Nanobody variants against a DUF2845 domain-containing protein

The binder, a 112-residue nanobody, covered a patch of the target where strands presented nonpolar side chains among charged ones, next to a glycine-rich loop. Each reported effect rested on an assessment of a predicted interface, so structures and outcomes alike were computed rather than measured.

Target sequence: MSMANRYLLGCLLALSMMPAAQASMRCGTTLINEGDLTVDVLRKCGEPDHREVIPPSSPQGGGVTVEQWVYGPSNGMYRYLRFLDGKLVEIRVTRG

Starting nanobody: EVQLVESGGGLVQAGGSLRLSCVASGIDVRTAFLAWYRQPPGNERDWVATILNRYTYYADSVKGRFTVSRDNAKNTLYLQMNSLEPEDTATYYCWDFDNKIWGQGTLVTVSS

Folding the sequences together gives this model.
Amino acid sequence: MSMANRYLLGCLLALSMMPAAQASMRCGTTLINEGDLTVDVLRKCGEPDHREVIPPSSPQGGGVTVEQWVYGPSNGMYRYLRFLDGKLVEIRVTRG
Amino acid sequence: EVQLVESGGGLVQAGGSLRLSCVASGIDVRTAFLAWYRQPPGNERDWVATILNRYTYYADSVKGRFTVSRDNAKNTLYLQMNSLEPEDTATYYCWDFDNKIWGQGTLVTVSS
């Protein structure tokens, strides 16, 4: 196996192991990232079009406060954000 | 359809360890919003741990002793339980927040 093949295999394995745990979303010229607080997202992206808060005492909360925010539609796309205890943990983008 | 099937429960002595499994179908455990709950005999179901993406949360009573993890190839969520105490005796359930589905449960008995 050539040295180039070993590097390519290593790079592919490294790329395949890159965490999907950190995601970003663009709001105009700014970015929000996993770990951002609700106030940071409001400042950068403005008020969501829909917002739901699930308290920790409910089965849907699982011991934490869950917030679900929706931005859109924008160009046929919706952006779904989920916060656990005020920290952004999930960003999903989907069409319509 | 979404299904969750727990296994790995049994009788273990205090101070011992046990690993529970929750095999999922119809969802992807990599990205699913999942939790472990437990129901002690004669009591209500209590929250134990929650996982979503890379984020994990634990009840104070189990912090440092219990750990959630995944095996993505087997589409399985695990609960590693160390330093078990008699008060950990319960039926343990896996829960999917988005689909609102419980598993059937697996019984853990911790003897003194």
């Amino acid at each position: 196996m050539s040295m180039a093949n070993r590097y390519l295999l290593g790079c592919l394995l490294a790329l395949s192991m890159m965490p999907a745990a950190q995601a970003s979303m663009r709001c105009g010229t700014t970015l929000i990232n996993e770990g951002d607080l609700t106030v940071d997202v409001l400042r950068k992206c403005g008020e969501p079009d829909h917002r739901e808060v699930i308290p920790p005492s409910s089965p849907q909360g699982g011991g934490v406060t869950v917030e679900q925010w929706v931005y859109g539609p924008s160009n046929g796309m919706y952006r779904y954000l989920r916060f656990l205890d005020g920290k952004l943990v999930e960003i999903r983008v989907t069409r319509g | 359809e979404v299904q969750l099937v727990e296994s790995g429960g049994g009788l273990v002595q205090a101070g011992g360890s046990l690993r529970l499994s929750c095999v999922a179908s119809g969802i992807d455990v990599r990205t699913a919003f999942l939790a472990w709950y437990r129901q002690p005999p004669g009591n209500e179901r209590d929250w134990v741990a929650t996982i979503l993406n890379r984020y994990t949360y634990y009840a104070d009573s189990v912090k440092g002793r219990f750990t959630v993890s995944r095996d993505n190839a087997k589409n399985t969520l695990y609960l590693q339980m160390n330093s078990l105490e008699p008060e950990d005796t319960a039926t343990y359930y896996c829960w999917d927040f988005d689909n609102k589905i419980w598993g059937q449960g697996t019984l853990v008995t911790v003897s003194s």

Numbering ran sequentially along each chain, without an antibody scheme. Each variant was compared with the parent, meaning the best design up to that point.

Y57K, in CDR2, was predicted to bind much more tightly. The tyrosine had rested on target V64 and L84. Lysine kept the V64 contact, formed a salt bridge with target D85 and hydrogen-bonded to the backbone of G63. The pose shifted, bringing binder T50 and Y55 onto V64 while binder Y37, W47 and T50 lost hydrogen bonds to the glycine-rich loop. A long side chain with a positive tip probably suited this spot, where a valine lay near an aspartate. This variant became the parent.

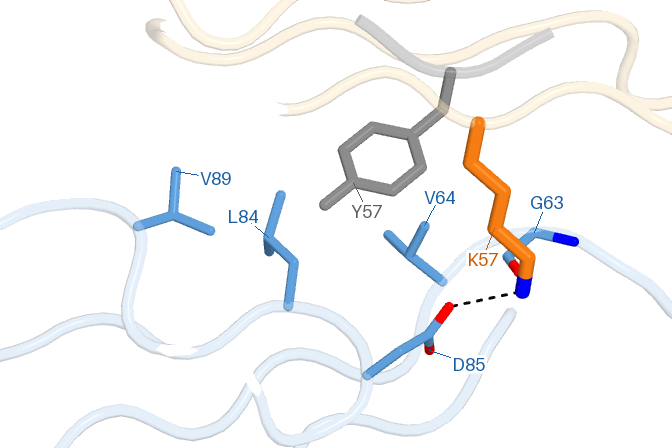
Y57K with target G63, V64, L84, D85 and V89, showing the old side chain in gray, the new one in orange and target residues in blue. Dashes in these pictures mark polar contacts in a single prediction; the text follows the consensus of the predictions, so the two can differ.

Y55F, also in CDR2, left predicted binding about the same. Removing the hydroxyl cost a hydrogen bond to target D85, but the ring still lay against V64, L84 and V89, suggesting that the hydroxyl added little. The parent was kept.

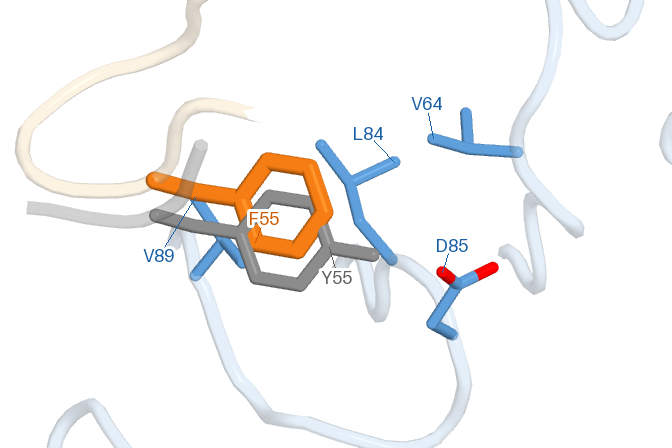
Y55F with target V64, L84, D85 and V89.

K57V was predicted to bind much more weakly and was dropped. Valine touched only target V64, giving up the D85 salt bridge and the G63 hydrogen bond. The pose shifted and the starting design's hydrogen bonds to the loop returned, apparently without making up for the lysine.

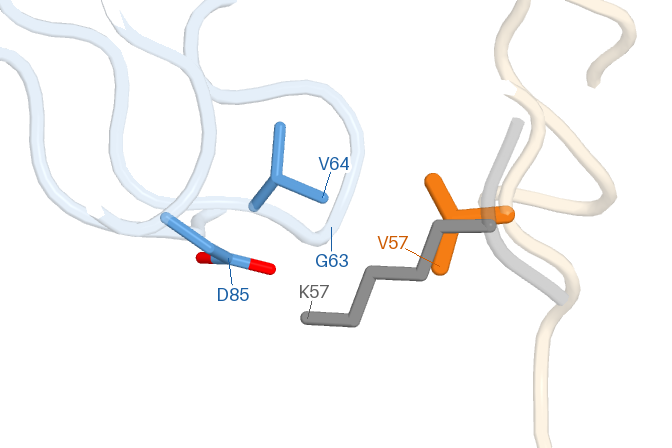
K57V with target G63, V64 and D85.

With L52N, in CDR2, the nanobody was predicted to bind much more weakly. The leucine had sat against target L84, V89 and E90. The variant could not be placed reliably, so its contacts were unknown. Asparagine may have surrendered nonpolar contact while being too short to find polar partners in exchange.

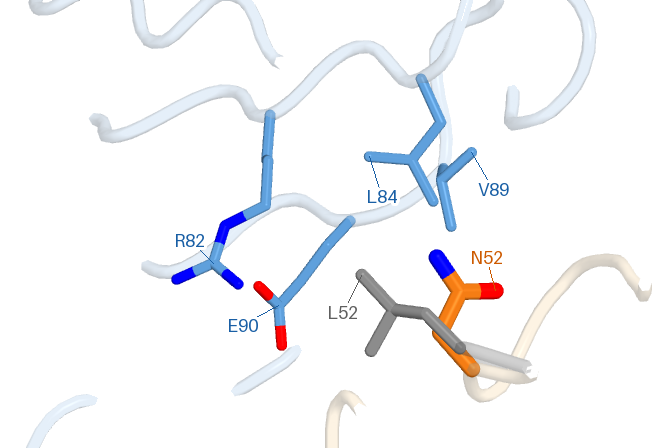
L52N laid onto the parent's pose, with target R82, L84, V89 and E90.

L52F was predicted to bind more weakly. Phenylalanine kept the leucine's partners and also reached target R82, but the pose moved and binder F33 lost its own contact with R82. The rigid ring may have been too bulky here. Neither replacement at position 52 was retained.

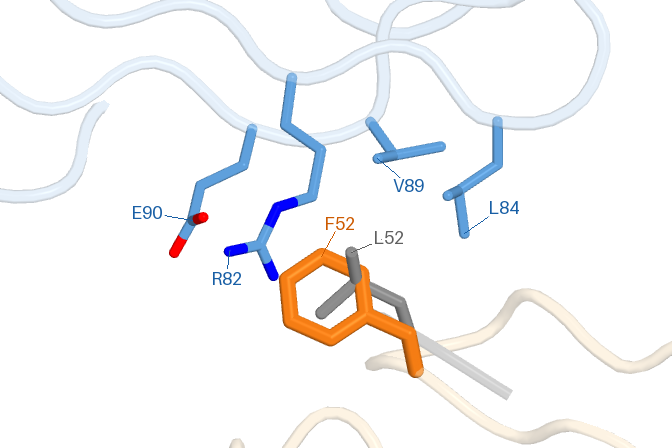
L52F with target R82, L84, V89 and E90.

The combination T50I/L52I/Y55I/F97L was predicted to bind much more weakly and was discarded. In the parent, the three CDR2 residues had covered target V64, L84, V89 and E90, while F97 in CDR3 had touched I54 and V66. No dependable pose emerged, and the loss could not be assigned to any one replacement.

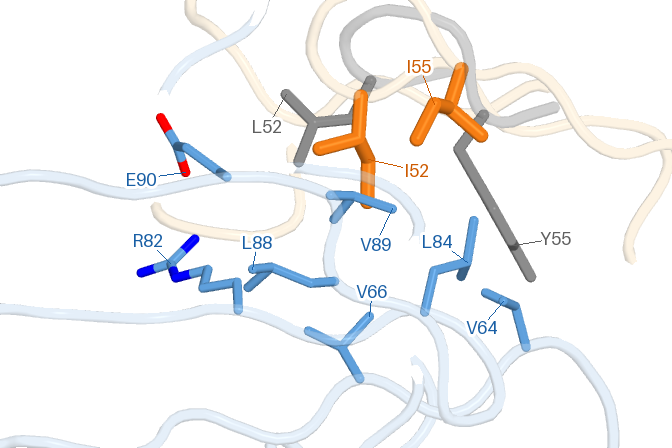
L52I and Y55I with target V64, V66, R82, L84, L88, V89 and E90.

Y55H/K57Y/F97Y/N99S was also predicted to bind much more weakly, and the parent stayed. Its placement on the target was uncertain. Reverting position 57 removed the charge that had paired with target D85, a plausible contributor, though the changes at 55 and 97 also altered contact residues. Binder N99 had made no consistent contact.

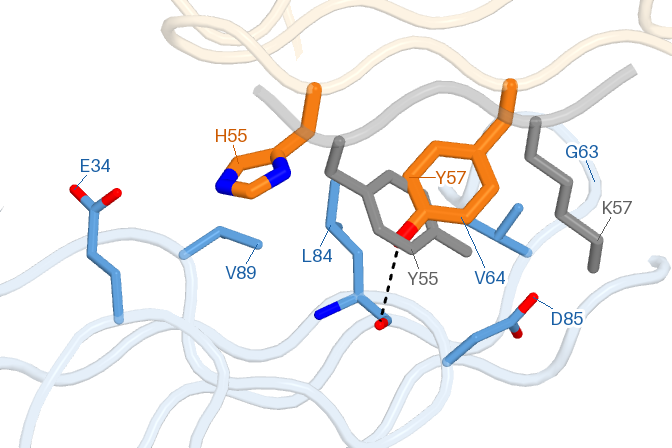
K57Y and Y55H with target E34, G63, V64, L84, D85 and V89.

D28I/Y55F/F97R/K100R was predicted to bind more tightly. In CDR3, R97 traded the phenylalanine's contacts with target I54 and V66 for contact with Q60 and a hydrogen bond to its backbone, although it came near the similarly charged target R82. R100 only grazed Q60, and position 28 in CDR1 made no lasting contact before or after. F55 stayed on V64, L84 and V89. Binder W47 and T50 regained hydrogen bonds to the backbone of target G62, and binder W95 met P59. A firmer hold on the loop may have explained the gain, but no single replacement could be credited. All four were carried into the new parent.

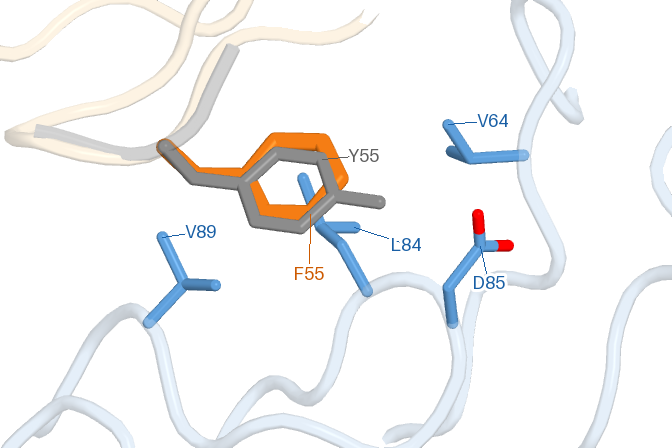
Y55F with target V64, L84, D85 and V89.

N53D, in CDR2, was predicted to bind more weakly and was not kept. The asparagine had hydrogen-bonded to the backbone of target V89. Aspartate, which lacks the amide's hydrogen-bond donor, lost that bond and put a negative charge near target E34. Both effects probably counted against it.

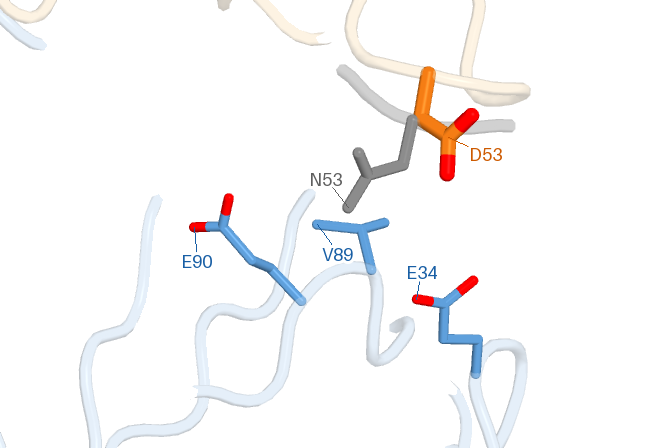
N53D with target E34, V89 and E90.

For L52I, the prediction was again weaker binding, so the parent stood. Leucine had been touching target L84 and V89, whereas isoleucine touched V89 and E90. Branching closer to the backbone seemed to cost the L84 contact without adding a polar bond to the glutamate.

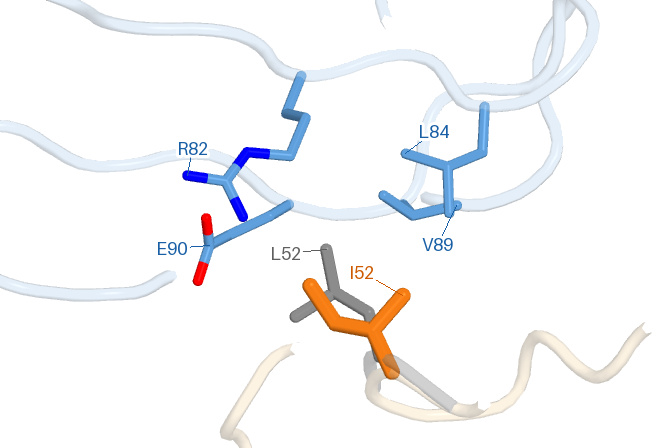
L52I with target R82, L84, V89 and E90.

F33W, in CDR1, was predicted to bind much more weakly and was set aside. Tryptophan met the same target residues as phenylalanine, V66, R82 and L84, so its own contacts did not explain the drop. However, binder W95 lost touch with target P59, Q60 and G62, suggesting that the larger ring disturbed the neighboring fit against the loop.

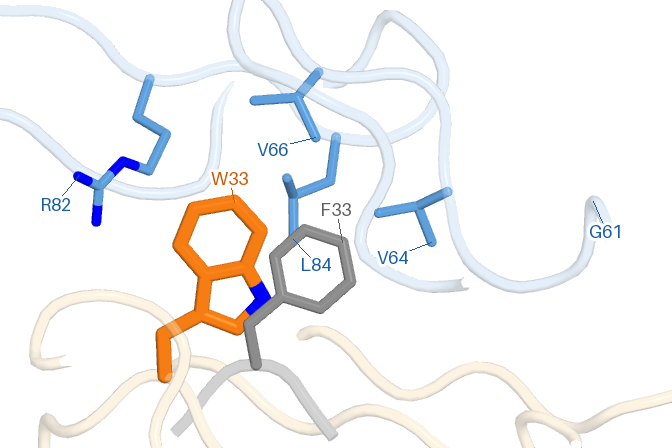
F33W with target G61, V64, V66, R82 and L84.

K57V, made this time in the current parent, was predicted to bind much more weakly. The links to target D85 and G63 disappeared as before, and binder F55 left V64 and L84 for target E34 and G35. The lysine, which was retained, may therefore also have helped keep its neighbor seated.

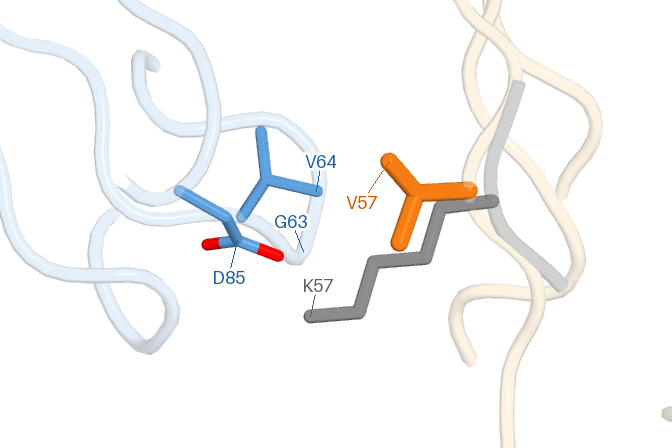
K57V with target G63, V64 and D85.

A repeat of L52F in this parent was predicted to bind more weakly and was dropped. The ring added target R82 and E90 to the leucine's L84 and V89 contacts. The contacts alone did not explain the loss, though a nonpolar ring could have covered those charged groups without hydrogen-bonding to them.

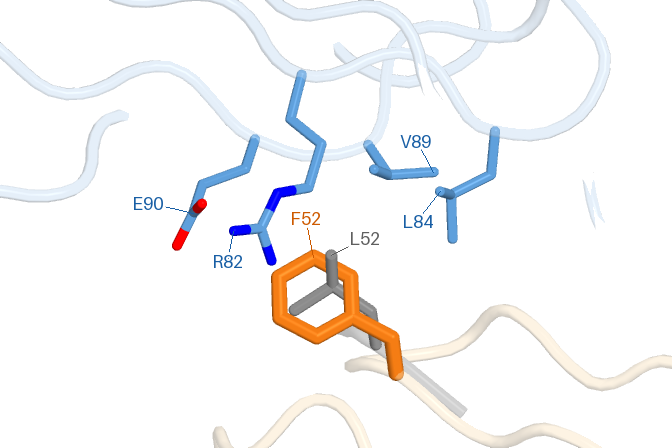
L52F with target R82, L84, V89 and E90.

L52Q was predicted to bind more tightly. Glutamine gave up the leucine's contacts with target L84 and V89 and hydrogen-bonded to both R82 and E90. Its amide can accept a bond from arginine and donate one to glutamate, and it reaches one carbon farther than asparagine, which could explain why those two replacements differed, although they were made in different parents. Binder F33 also gained target V64 and binder R54 formed a backbone hydrogen bond with target E34, while W95 lost P59. This variant became the parent.

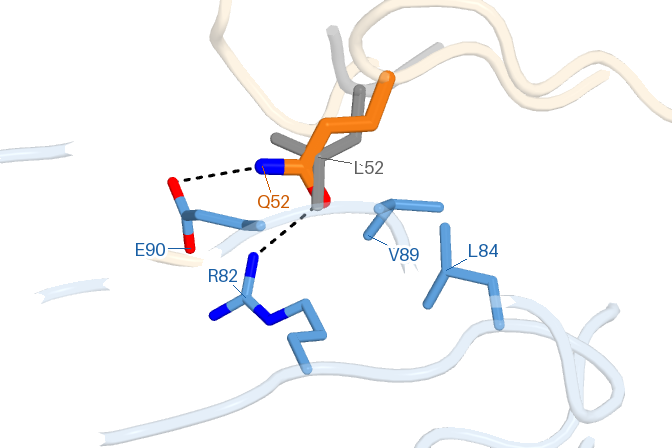
L52Q with target R82, L84, V89 and E90.

R30Q, in CDR1, made no appreciable difference to predicted binding. Neither side chain contacted the target consistently, and the parent was unchanged.

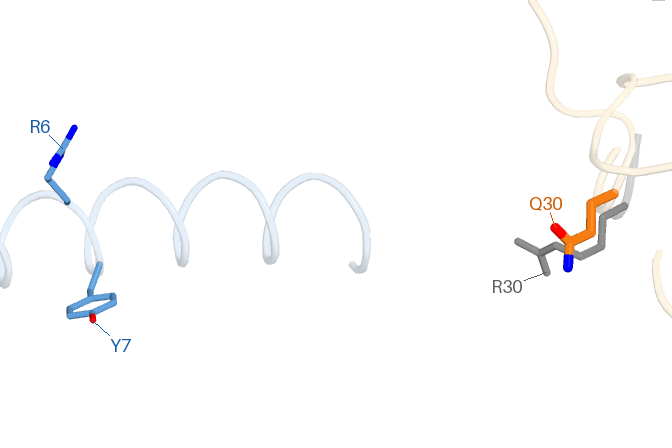
R30Q with target R6 and Y7.

Q52L/F55A/R97K/R100N was predicted to bind much more weakly. Leucine returned to target L84 and V89 at the expense of the R82 and E90 hydrogen bonds. Alanine kept only V89 from the broad patch that F55 had covered. K97 touched target Q60 and V66 but lacked the arginine's backbone hydrogen bond, and N100 no longer brushed Q60. Undoing L52Q probably contributed, but the individual shares could not be separated, and none of the four was kept.

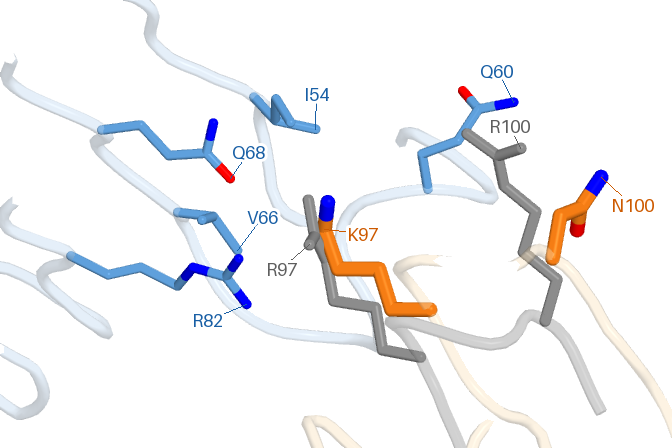
R97K and R100N with target I54, Q60, V66, Q68 and R82.

The best design overall carried D28I/L52Q/Y55F/Y57K/F97R/K100R. It had a confidently modelled interface and was predicted to bind much more tightly than the starting nanobody.

Final nanobody: EVQLVESGGGLVQAGGSLRLSCVASGIIVRTAFLAWYRQPPGNERDWVATIQNRFTKYADSVKGRFTVSRDNAKNTLYLQMNSLEPEDTATYYCWDRDNRIWGQGTLVTVSS

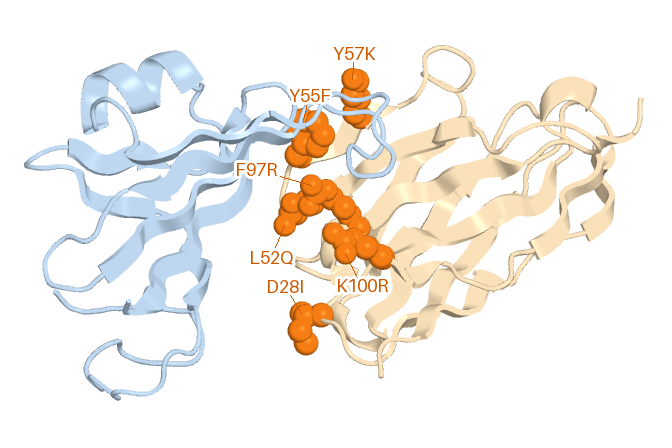
The final complex, with the target in pale blue, the binder in pale orange and side chains that differ from the start as orange spheres.

Overall, the predictions favored a binder that covered the target's nonpolar V64, V66, L84 and V89 with aromatic rings and paired with the charges around them. That meant phenylalanine at binder position 33 and either phenylalanine or tyrosine at 55. At the edges, they favored lysine at 57 for target D85, glutamine at 52 for R82 and E90, and a neutral asparagine at 53 for the V89 backbone. Binder W47, T50, W95 and R97 held the glycine-rich loop, and binder D98 formed a salt bridge with target R82, though none of these was tested alone. The predictions argued against tryptophan at 33, valine at 57, a negative charge at 53, and asparagine, isoleucine or phenylalanine at 52.